# An antibody Fv against a HicA family toxin

The binder covered two strands of a bacterial HicA family addiction module toxin, the serine turn joining them, and the ends of two nearby helices. This surface offered exposed backbone, small side chains and several positive charges.

Target: MPKLPHISGREAVRALQKLGFEVARQKGSHIVMKRGSDGCVVPNHPEIKTGTLAGVLRQAGVSADEFIAAL

Starting Fv: VH: EVKLVESEGGLVQPGSSMKFSCTASGFTFEEDNMAWVRQVPGKGLEWVANINVVIDDDDYLDSLKSRFIISRDNAKNILYLQMSSLKSEDTATYYCARIRRKLGIDYWGQGTTLTVSS VL: DIVMTQSQKFMSTSVGDRVSVTCKASQNVLNFLAWYQQKPGQSPKALIYSASTRLSGVPDRFTGSGSGTDFTLTINNVQSEDLAYFCQQSLSTSYTFGGGTKLEIK

In silico complex, binder last:
């Protein structure tokens, strides 16, 4: 598994949008995203812990390679 | 073995309400997205509604949103479709469907027929 | 909503032929495209997902290709039971289907 970068919630959202996700709504400090039947919840923090980001990608069904290529 | 079994269909008059159920077995029901799809005679397949378990959200065909409600009972492994103010154009075979990530629909029920006629 | 168009409603063919069923999306759906087969009196059956990946148990005579807006289901060695095919986009939450293509076997 490639090493995930230290990025912001907004950067993660932008990368996921390039992969076809859309912002569905914001619930507090969390951004809910959809892509058809896929979904994920991104913490809107200045820096997402890499473990948390890995969890977001698993939830979304997005590989680390695929995500990094969309940054 | 995955099974999706829809409740019995029927003949109803316009303006009536009806509720379909779909009993699921052979998989962890609460973990999967579920949908209702209908096939209108002479037309084709239409997505009616779905539940997204990851983000706890429902999607509907825009024209049906005011009259149809999708819901589920995870304790009983049942998916529901509540239909109200039924019209003749709602006449169709309704399929319960399981959605898998990236697969779209991988299992379809046998279908149940609703006829809305005066 | 993303409109899925199967411009050929009916196609005449013979057992053993190779046919191509086309599907066009009104906007880019990446590879989020599925194909379904429906035989008379049966519910639809999933054949292809992600534009080109066959589901387990689907014969290799079914081949999906394309991406973006233009997609093709190629059916080699057409059988007498091959009847109707539908495409569906799964990128957006409207999950729209094509109108279907029915094979008329002669």
């Amino acid at each position: 598994m490639p090493k995930l970068p230290h990025i912001s919630g907004r950067e993660a959202v932008r990368a996921l949008q390039k992969l076809g996700f859309e912002v569905a709504r914001q619930k507090g400090s969390h951004i809910v995203m959809k892509r058809g039947s896929d979904g994920c919840v991104v913490p809107n923090h200045p820096e997402i812990k890499t473990g948390t980001l890995a969890g977001v990608l698993r939830q979304a069904g997005v590989s680390a390679d695929e995500f990094i290529a969309a940054l | 073995e995955v099974k999706l079994v829809e409740s019995e269909g029927g003949l109803v008059q316009p303006g009536s309400s009806m509720k379909f159920s779909c009993t699921a077995s052979g998989f962890t029901f609460e973990e999967d997205n579920m949908a209702w799809v209908r096939q209108v005679p002479g037309k084709g397949l239409e997505w009616v509604a779905n539940i997204n378990v990851v983000i706890d959200d429902d999607d509907y065909l825009d024209s049906l949103k005011s009259r149809f409600i999708i819901s589920r009972d995870n304790a009983k492994n049942i998916l529901y479709l509540q239909m109200s103010s039924l019209k003749s154009e709602d006449t169709a075979t309704y399929y319960c469907a399981r959605i898998r990530r990236k697969l779209g629909i991988d299992y379809w029920g046998q279908g149940t027929t609703l006829t809305v006629s005066s | 909503d993303i409109v899925m168009t199967q411009s050929q409603k009916f196609m005449s063919t013979s057992v053993g032929d190779r046919v191509s069923v086309t599907c066009k999306a009104s906007q880019n759906v990446l590879n989020f495209l599925a194909w379904y087969q429906q035989k008379p009196g049966q519910s639809p059956k999933a054949l292809i997902y992600s534009a080109s990946t066959r589901l387990s148990g689907v014969p290799d005579r079914f081949t999906g290709s394309g991406s973006g807006t233009d997609f093709t289901l190629t059916i080699n060695n057409v059988q007498s039971e091959d009847l109707a095919y539908f495409c569906q986009q799964s990128l957006s939450t409207s999950y729209t289907f094509g109108g279907g293509t029915k094979l008329e076997i002669k």

Every structure and outcome here reflects a prediction model's view of the interface, with nothing measured at the bench. Numbering is sequential along each chain and follows no antibody scheme. Binder residues are marked heavy or light, and all others are the target's.

## Around the turn

The first mutant combined heavy Asp56 to Arg, light Leu30 to Asp and light Thr93 to His. The original aspartate had no steady contact, the leucine grazed Leu19 and Gly20, and the threonine rested on Gly36. Carrying these edits, the Fv was predicted to bind more weakly than the starting design, which remained the running best. No reliable pose emerged to explain why.

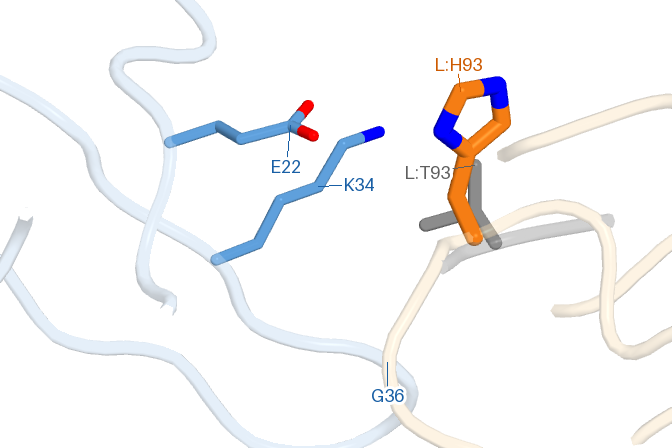
Light Thr93 to His near Glu22, Lys34 and Gly36, with the old side chain gray, the new one orange and target residues blue. Here and below, any dashes link polar atoms that lie close in one sampled model; the text follows the consensus of the predictions, so the two can differ.

Next came heavy Lys102 to Gly and heavy Leu103 to Lys. The original lysine hydrogen-bonded to the Gly61 backbone but sat near positively charged Arg35; the leucine had no steady partner. As far as predicted binding went, the pair was beneficial, and it was carried forward. The glycine's backbone bonded to Asp38, while the new lysine stayed free. Relief of repulsion or extra loop flexibility may have helped, though neither edit was tested alone.

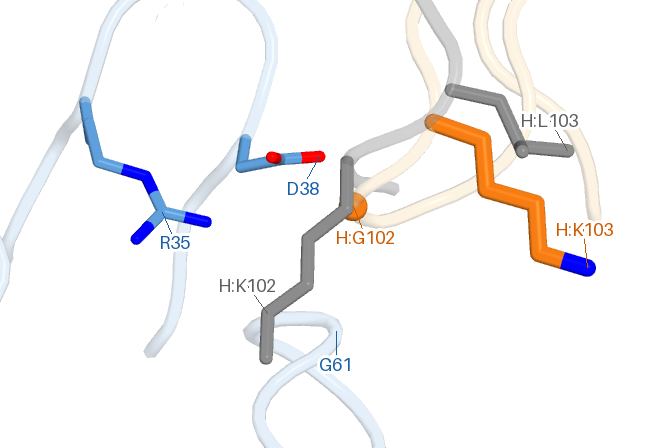
Heavy Lys102 to Gly and Leu103 to Lys near Arg35, Asp38 and Gly61, with the old binder laid onto the new pose.

Heavy Ile55 to Pro, heavy Arg101 to Leu and light Thr93 to Arg followed. The isoleucine lay against Val32, Lys34 and Gly39; the arginine brushed Asp38, Arg58, Gln59 and Gly61; the threonine now touched Lys34. The computed binding outlook was strongly negative, and the edits were dropped. The complex could not be placed with confidence, so loop distortion by proline remained a guess.

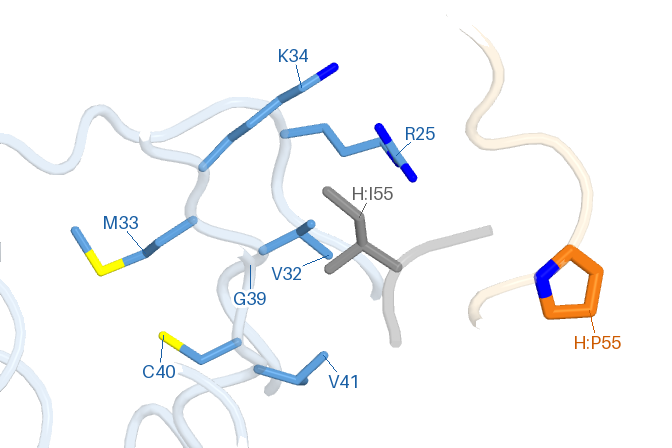
Heavy Ile55 to Pro, laid onto the earlier design's pose, near Arg25, Val32, Lys34 and Gly39.

Light Tyr95 to Leu replaced a residue that covered Gly36 and Ser37 and hydrogen-bonded to both backbones. For modelled binding, the edit was highly beneficial, and it joined the running best. Leucine kept the packing without those bonds. Heavy Trp47 reached Ser37, while heavy Asn33 and heavy Asn52 lost their bonds to it. The smaller side chain probably let the turn seat better between the chains.

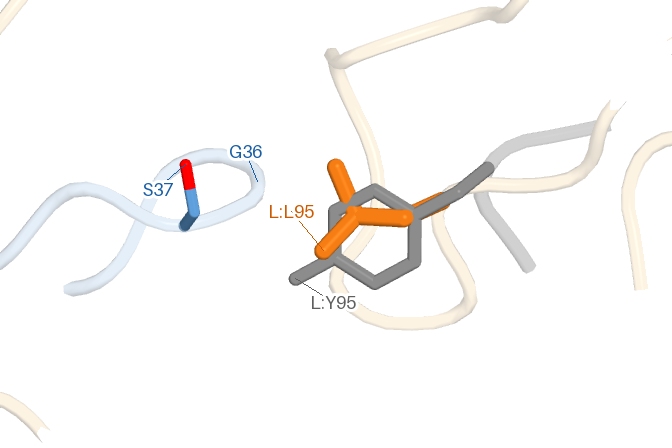
Light Tyr95 to Leu beside Gly36 and Ser37.

Light Leu91 to Lys altered a residue that touched Gly20 and bonded backbone to backbone with Gly36. Computationally, this mutant bound comparably to the running best and was not kept. Lysine preserved both contacts, adding a salt bridge to Glu22 and a bond to the Gly20 backbone. The cost of shedding water may have cancelled those gains.

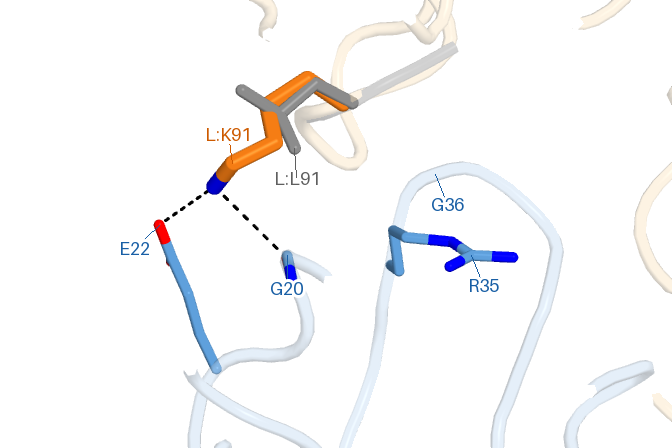
Light Leu91 to Lys near Gly20, Glu22, Arg35 and Gly36.

## The strands facing heavy CDR2

Heavy Val54 to Gln was paired with heavy Ile55 to Val. The first position touched Gln59, and the second Val32, Lys34 and Gly39. Estimated affinity was close to that of the running best, which stood. Those contacts survived, and the new valine reached Cys40 and bonded through its backbone to Arg25. Heavy Asp56 lost a salt bridge it had by then formed with Arg25, possibly offsetting the additions.

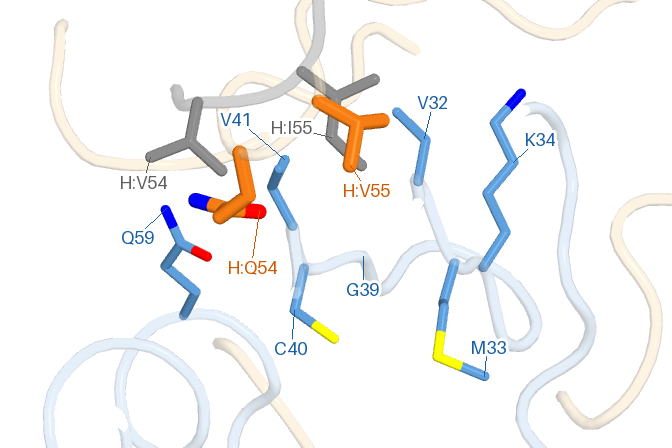
Heavy Val54 to Gln and Ile55 to Val near Val32, Lys34, Gly39, Cys40 and Gln59.

Heavy Val54 to Ile, heavy Gly102 to Lys and light Thr93 to Ile changed residues contacting Gln59, Asp38 and Lys34, respectively. With these edits, the Fv was predicted to be a weaker binder, and it was set aside. All three contacts persisted, and lysine gained a salt bridge to Glu66. However, heavy Trp47 and light Leu95 both came off Ser37, suggesting a poorer fit around the turn.

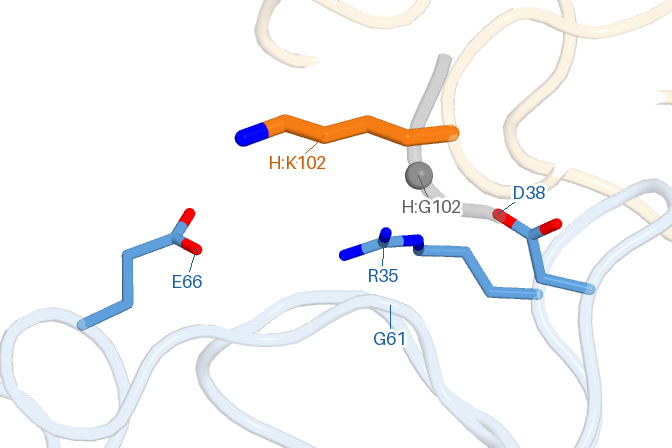
Heavy Gly102 to Lys near Arg35, Asp38, Gly61 and Glu66.

Heavy Asp57 to Gly replaced a side chain salt-bridged to Arg25 and Lys34. In terms of computed binding, the edit was neutral, and it was not retained. The glycine's backbone bonded to Lys34, and that of heavy Asp56 to Arg25. These bonds may have compensated, or the bridges contributed little.

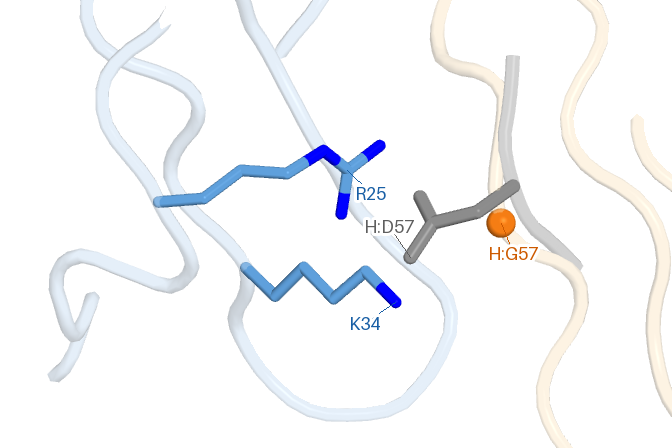
Heavy Asp57 to Gly beside Arg25 and Lys34.

Heavy Asp56 to Asn and heavy Asp57 to His exchanged both acids. The first had paired with Arg25 and Lys27, the second with Arg25 and Lys34. The predicted outlook was neutral, leaving the running best unchanged. Asparagine only skimmed Arg25, while histidine hydrogen-bonded to Lys34. Negative charge here seemed dispensable when hydrogen bonds could stand in.

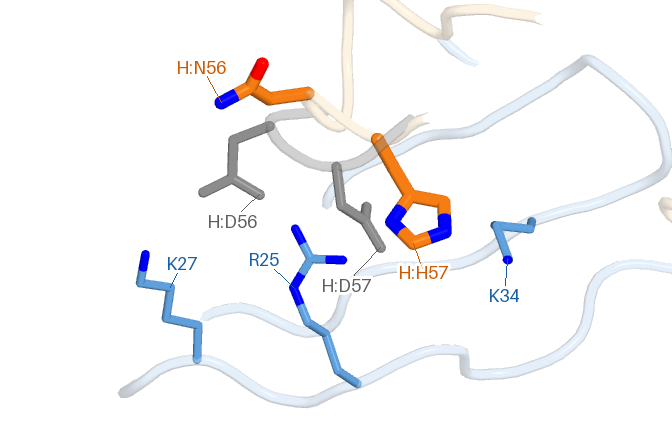
Heavy Asp56 to Asn and Asp57 to His near Arg25, Lys27 and Lys34.

Another mutant carried heavy Asp57 to Glu, heavy Asp58 to Ile and heavy Ile99 to Asn. The first residue bridged Arg25 and Lys34, the second had no steady contact, and the third leaned on Ser37. For predicted binding, the set was detrimental and was discarded. Glutamate kept both bridges and asparagine still met Ser37, but heavy Asp56 lost its bridge to Arg25 and heavy Asp59 its bridge to Lys34. A disturbed loop or added polarity against the turn could have been responsible.

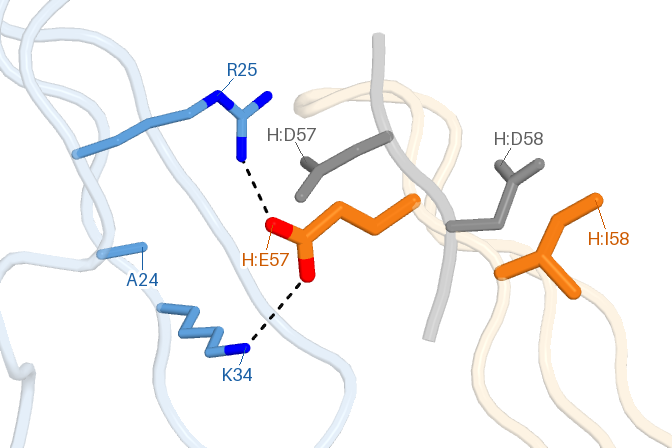
Heavy Asp57 to Glu and Asp58 to Ile near Ala24, Arg25 and Lys34.

## The cleft between the chains and its rim

Heavy Asn50 to Gln came with light Thr93 to Asn and light Leu95 to Tyr. Beforehand, the asparagine grazed Ser37, the threonine touched Lys34, and the leucine covered Gly36 and Ser37. Computationally, the mutant bound far less favorably than the running best and was dropped. Glutamine pressed on Ser37, and tyrosine covered the turn without its earlier hydrogen bonds, while heavy Trp47 lost contact. This fitted the idea that tyrosine crowded the cleft, though the other edits may have contributed.

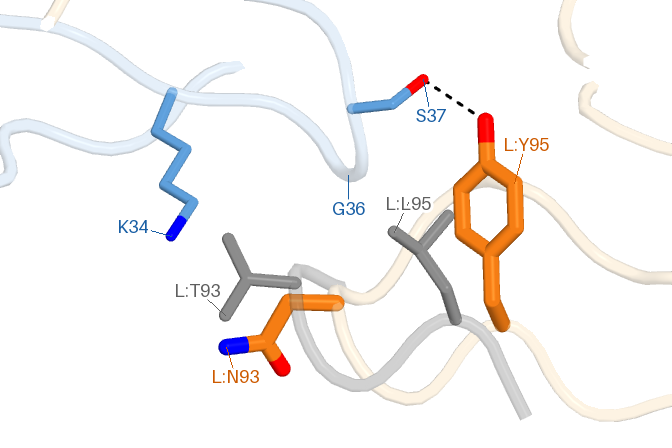
Light Leu95 to Tyr and Thr93 to Asn near Lys34, Gly36 and Ser37.

Heavy Ile99 to Leu was combined with light Phe32 to Asn and light Ser90 to Leu. The isoleucine touched Ser37, the phenylalanine lay on Leu19 and Arg35, and the serine brushed Arg35 and Gly36. Estimated affinity was higher, and this mutant became the running best. Both leucines kept their predecessors' contacts, while asparagine only grazed Leu19 and Arg35. Light Leu30 settled onto Leu19, and heavy Asn52 regained its bond to the Ser37 backbone. Subtle repacking was plausible, but no single edit could be credited.

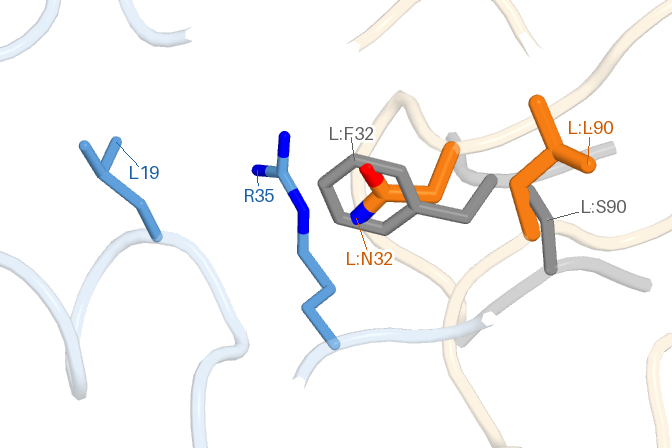
Light Phe32 to Asn and Ser90 to Leu beside Leu19 and Arg35.

Light Leu30 to Ile and light Leu91 to Pro changed the residues resting on Leu19 and Gly20, respectively. Carrying both, the Fv was expected to bind more weakly, so the leucines stayed. Isoleucine still met Leu19, and proline kept the backbone bond to Gly36 but left Gly20. That loss, or a stiffer loop, may have outweighed new hydrogen bonds from light Asn32.

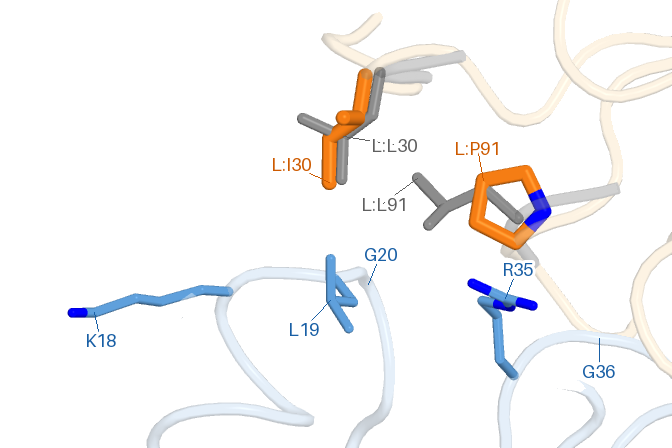
Light Leu91 to Pro and Leu30 to Ile near Leu19, Gly20, Arg35 and Gly36.

Light Leu30 to Gln changed the residue against Leu19 on its own. As far as modelled binding went, it was neutral and was not adopted. Glutamine gave up that packing for a bond to the Lys18 backbone, apparently an even trade.

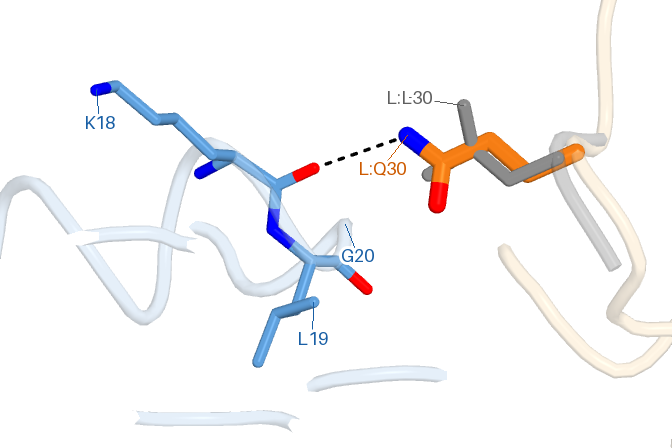
Light Leu30 to Gln beside Lys18, Leu19 and Gly20.

Heavy Asn50 to Asp and heavy Asn52 to Asp altered one residue that skimmed Ser37 and another that bonded to its backbone. The computed outlook was neutral, and neither was kept. Heavy Asp52 bonded to the Gly39 backbone instead, and heavy Arg101 gained a bond to the Gln59 backbone. One polar arrangement seemed to substitute for another.

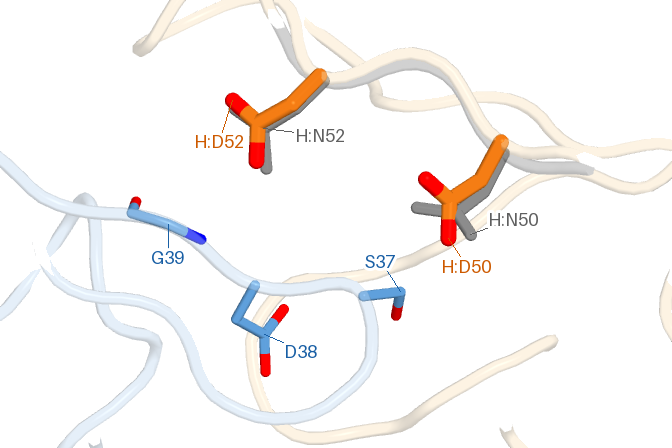
Heavy Asn50 to Asp and Asn52 to Asp near Ser37, Asp38 and Gly39.

## The whole interface

The best design carried heavy Leu99, Gly102 and Lys103 with light Asn32, Leu90 and Leu95. Its interface was modelled confidently, and it was predicted to bind far better than the start.

Final Fv: VH: EVKLVESEGGLVQPGSSMKFSCTASGFTFEEDNMAWVRQVPGKGLEWVANINVVIDDDDYLDSLKSRFIISRDNAKNILYLQMSSLKSEDTATYYCARLRRGKGIDYWGQGTTLTVSS VL: DIVMTQSQKFMSTSVGDRVSVTCKASQNVLNNLAWYQQKPGQSPKALIYSASTRLSGVPDRFTGSGSGTDFTLTINNVQSEDLAYFCQQLLSTSLTFGGGTKLEIK

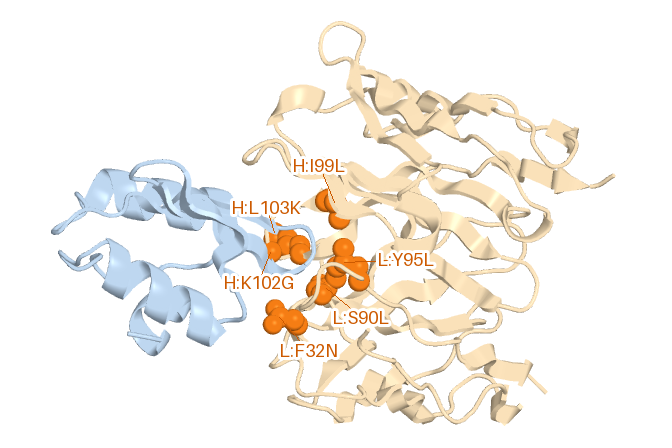
The final complex, with the target pale blue, the binder pale orange and side chains that differ from the start as orange spheres.

The predictions favored a snug, nonpolar seat for the target's Gly36 and Ser37. The clearest preference was leucine over tyrosine at light 95. Leucine at heavy 99 and glycine at heavy 102, whose backbone met Asp38, were supported only in combinations. On the flanks, the favored design placed an aliphatic residue at heavy 55 against Val32 and Lys34, while light 91 touched Gly20 and bonded to Gly36, as either leucine or lysine could.

Extra salt bridges brought no predicted gain, and heavy 56, heavy 57 and light 30 tolerated uncharged polar residues. The predictions argued against tyrosine at light 95 and, less certainly, against proline at heavy 55 or light 91, asparagine at heavy 99 and lysine at heavy 102. Every mutant replacing light Thr93 also fared worse, always alongside other edits. Overall, fit around the turn appeared to matter more than added polar contacts.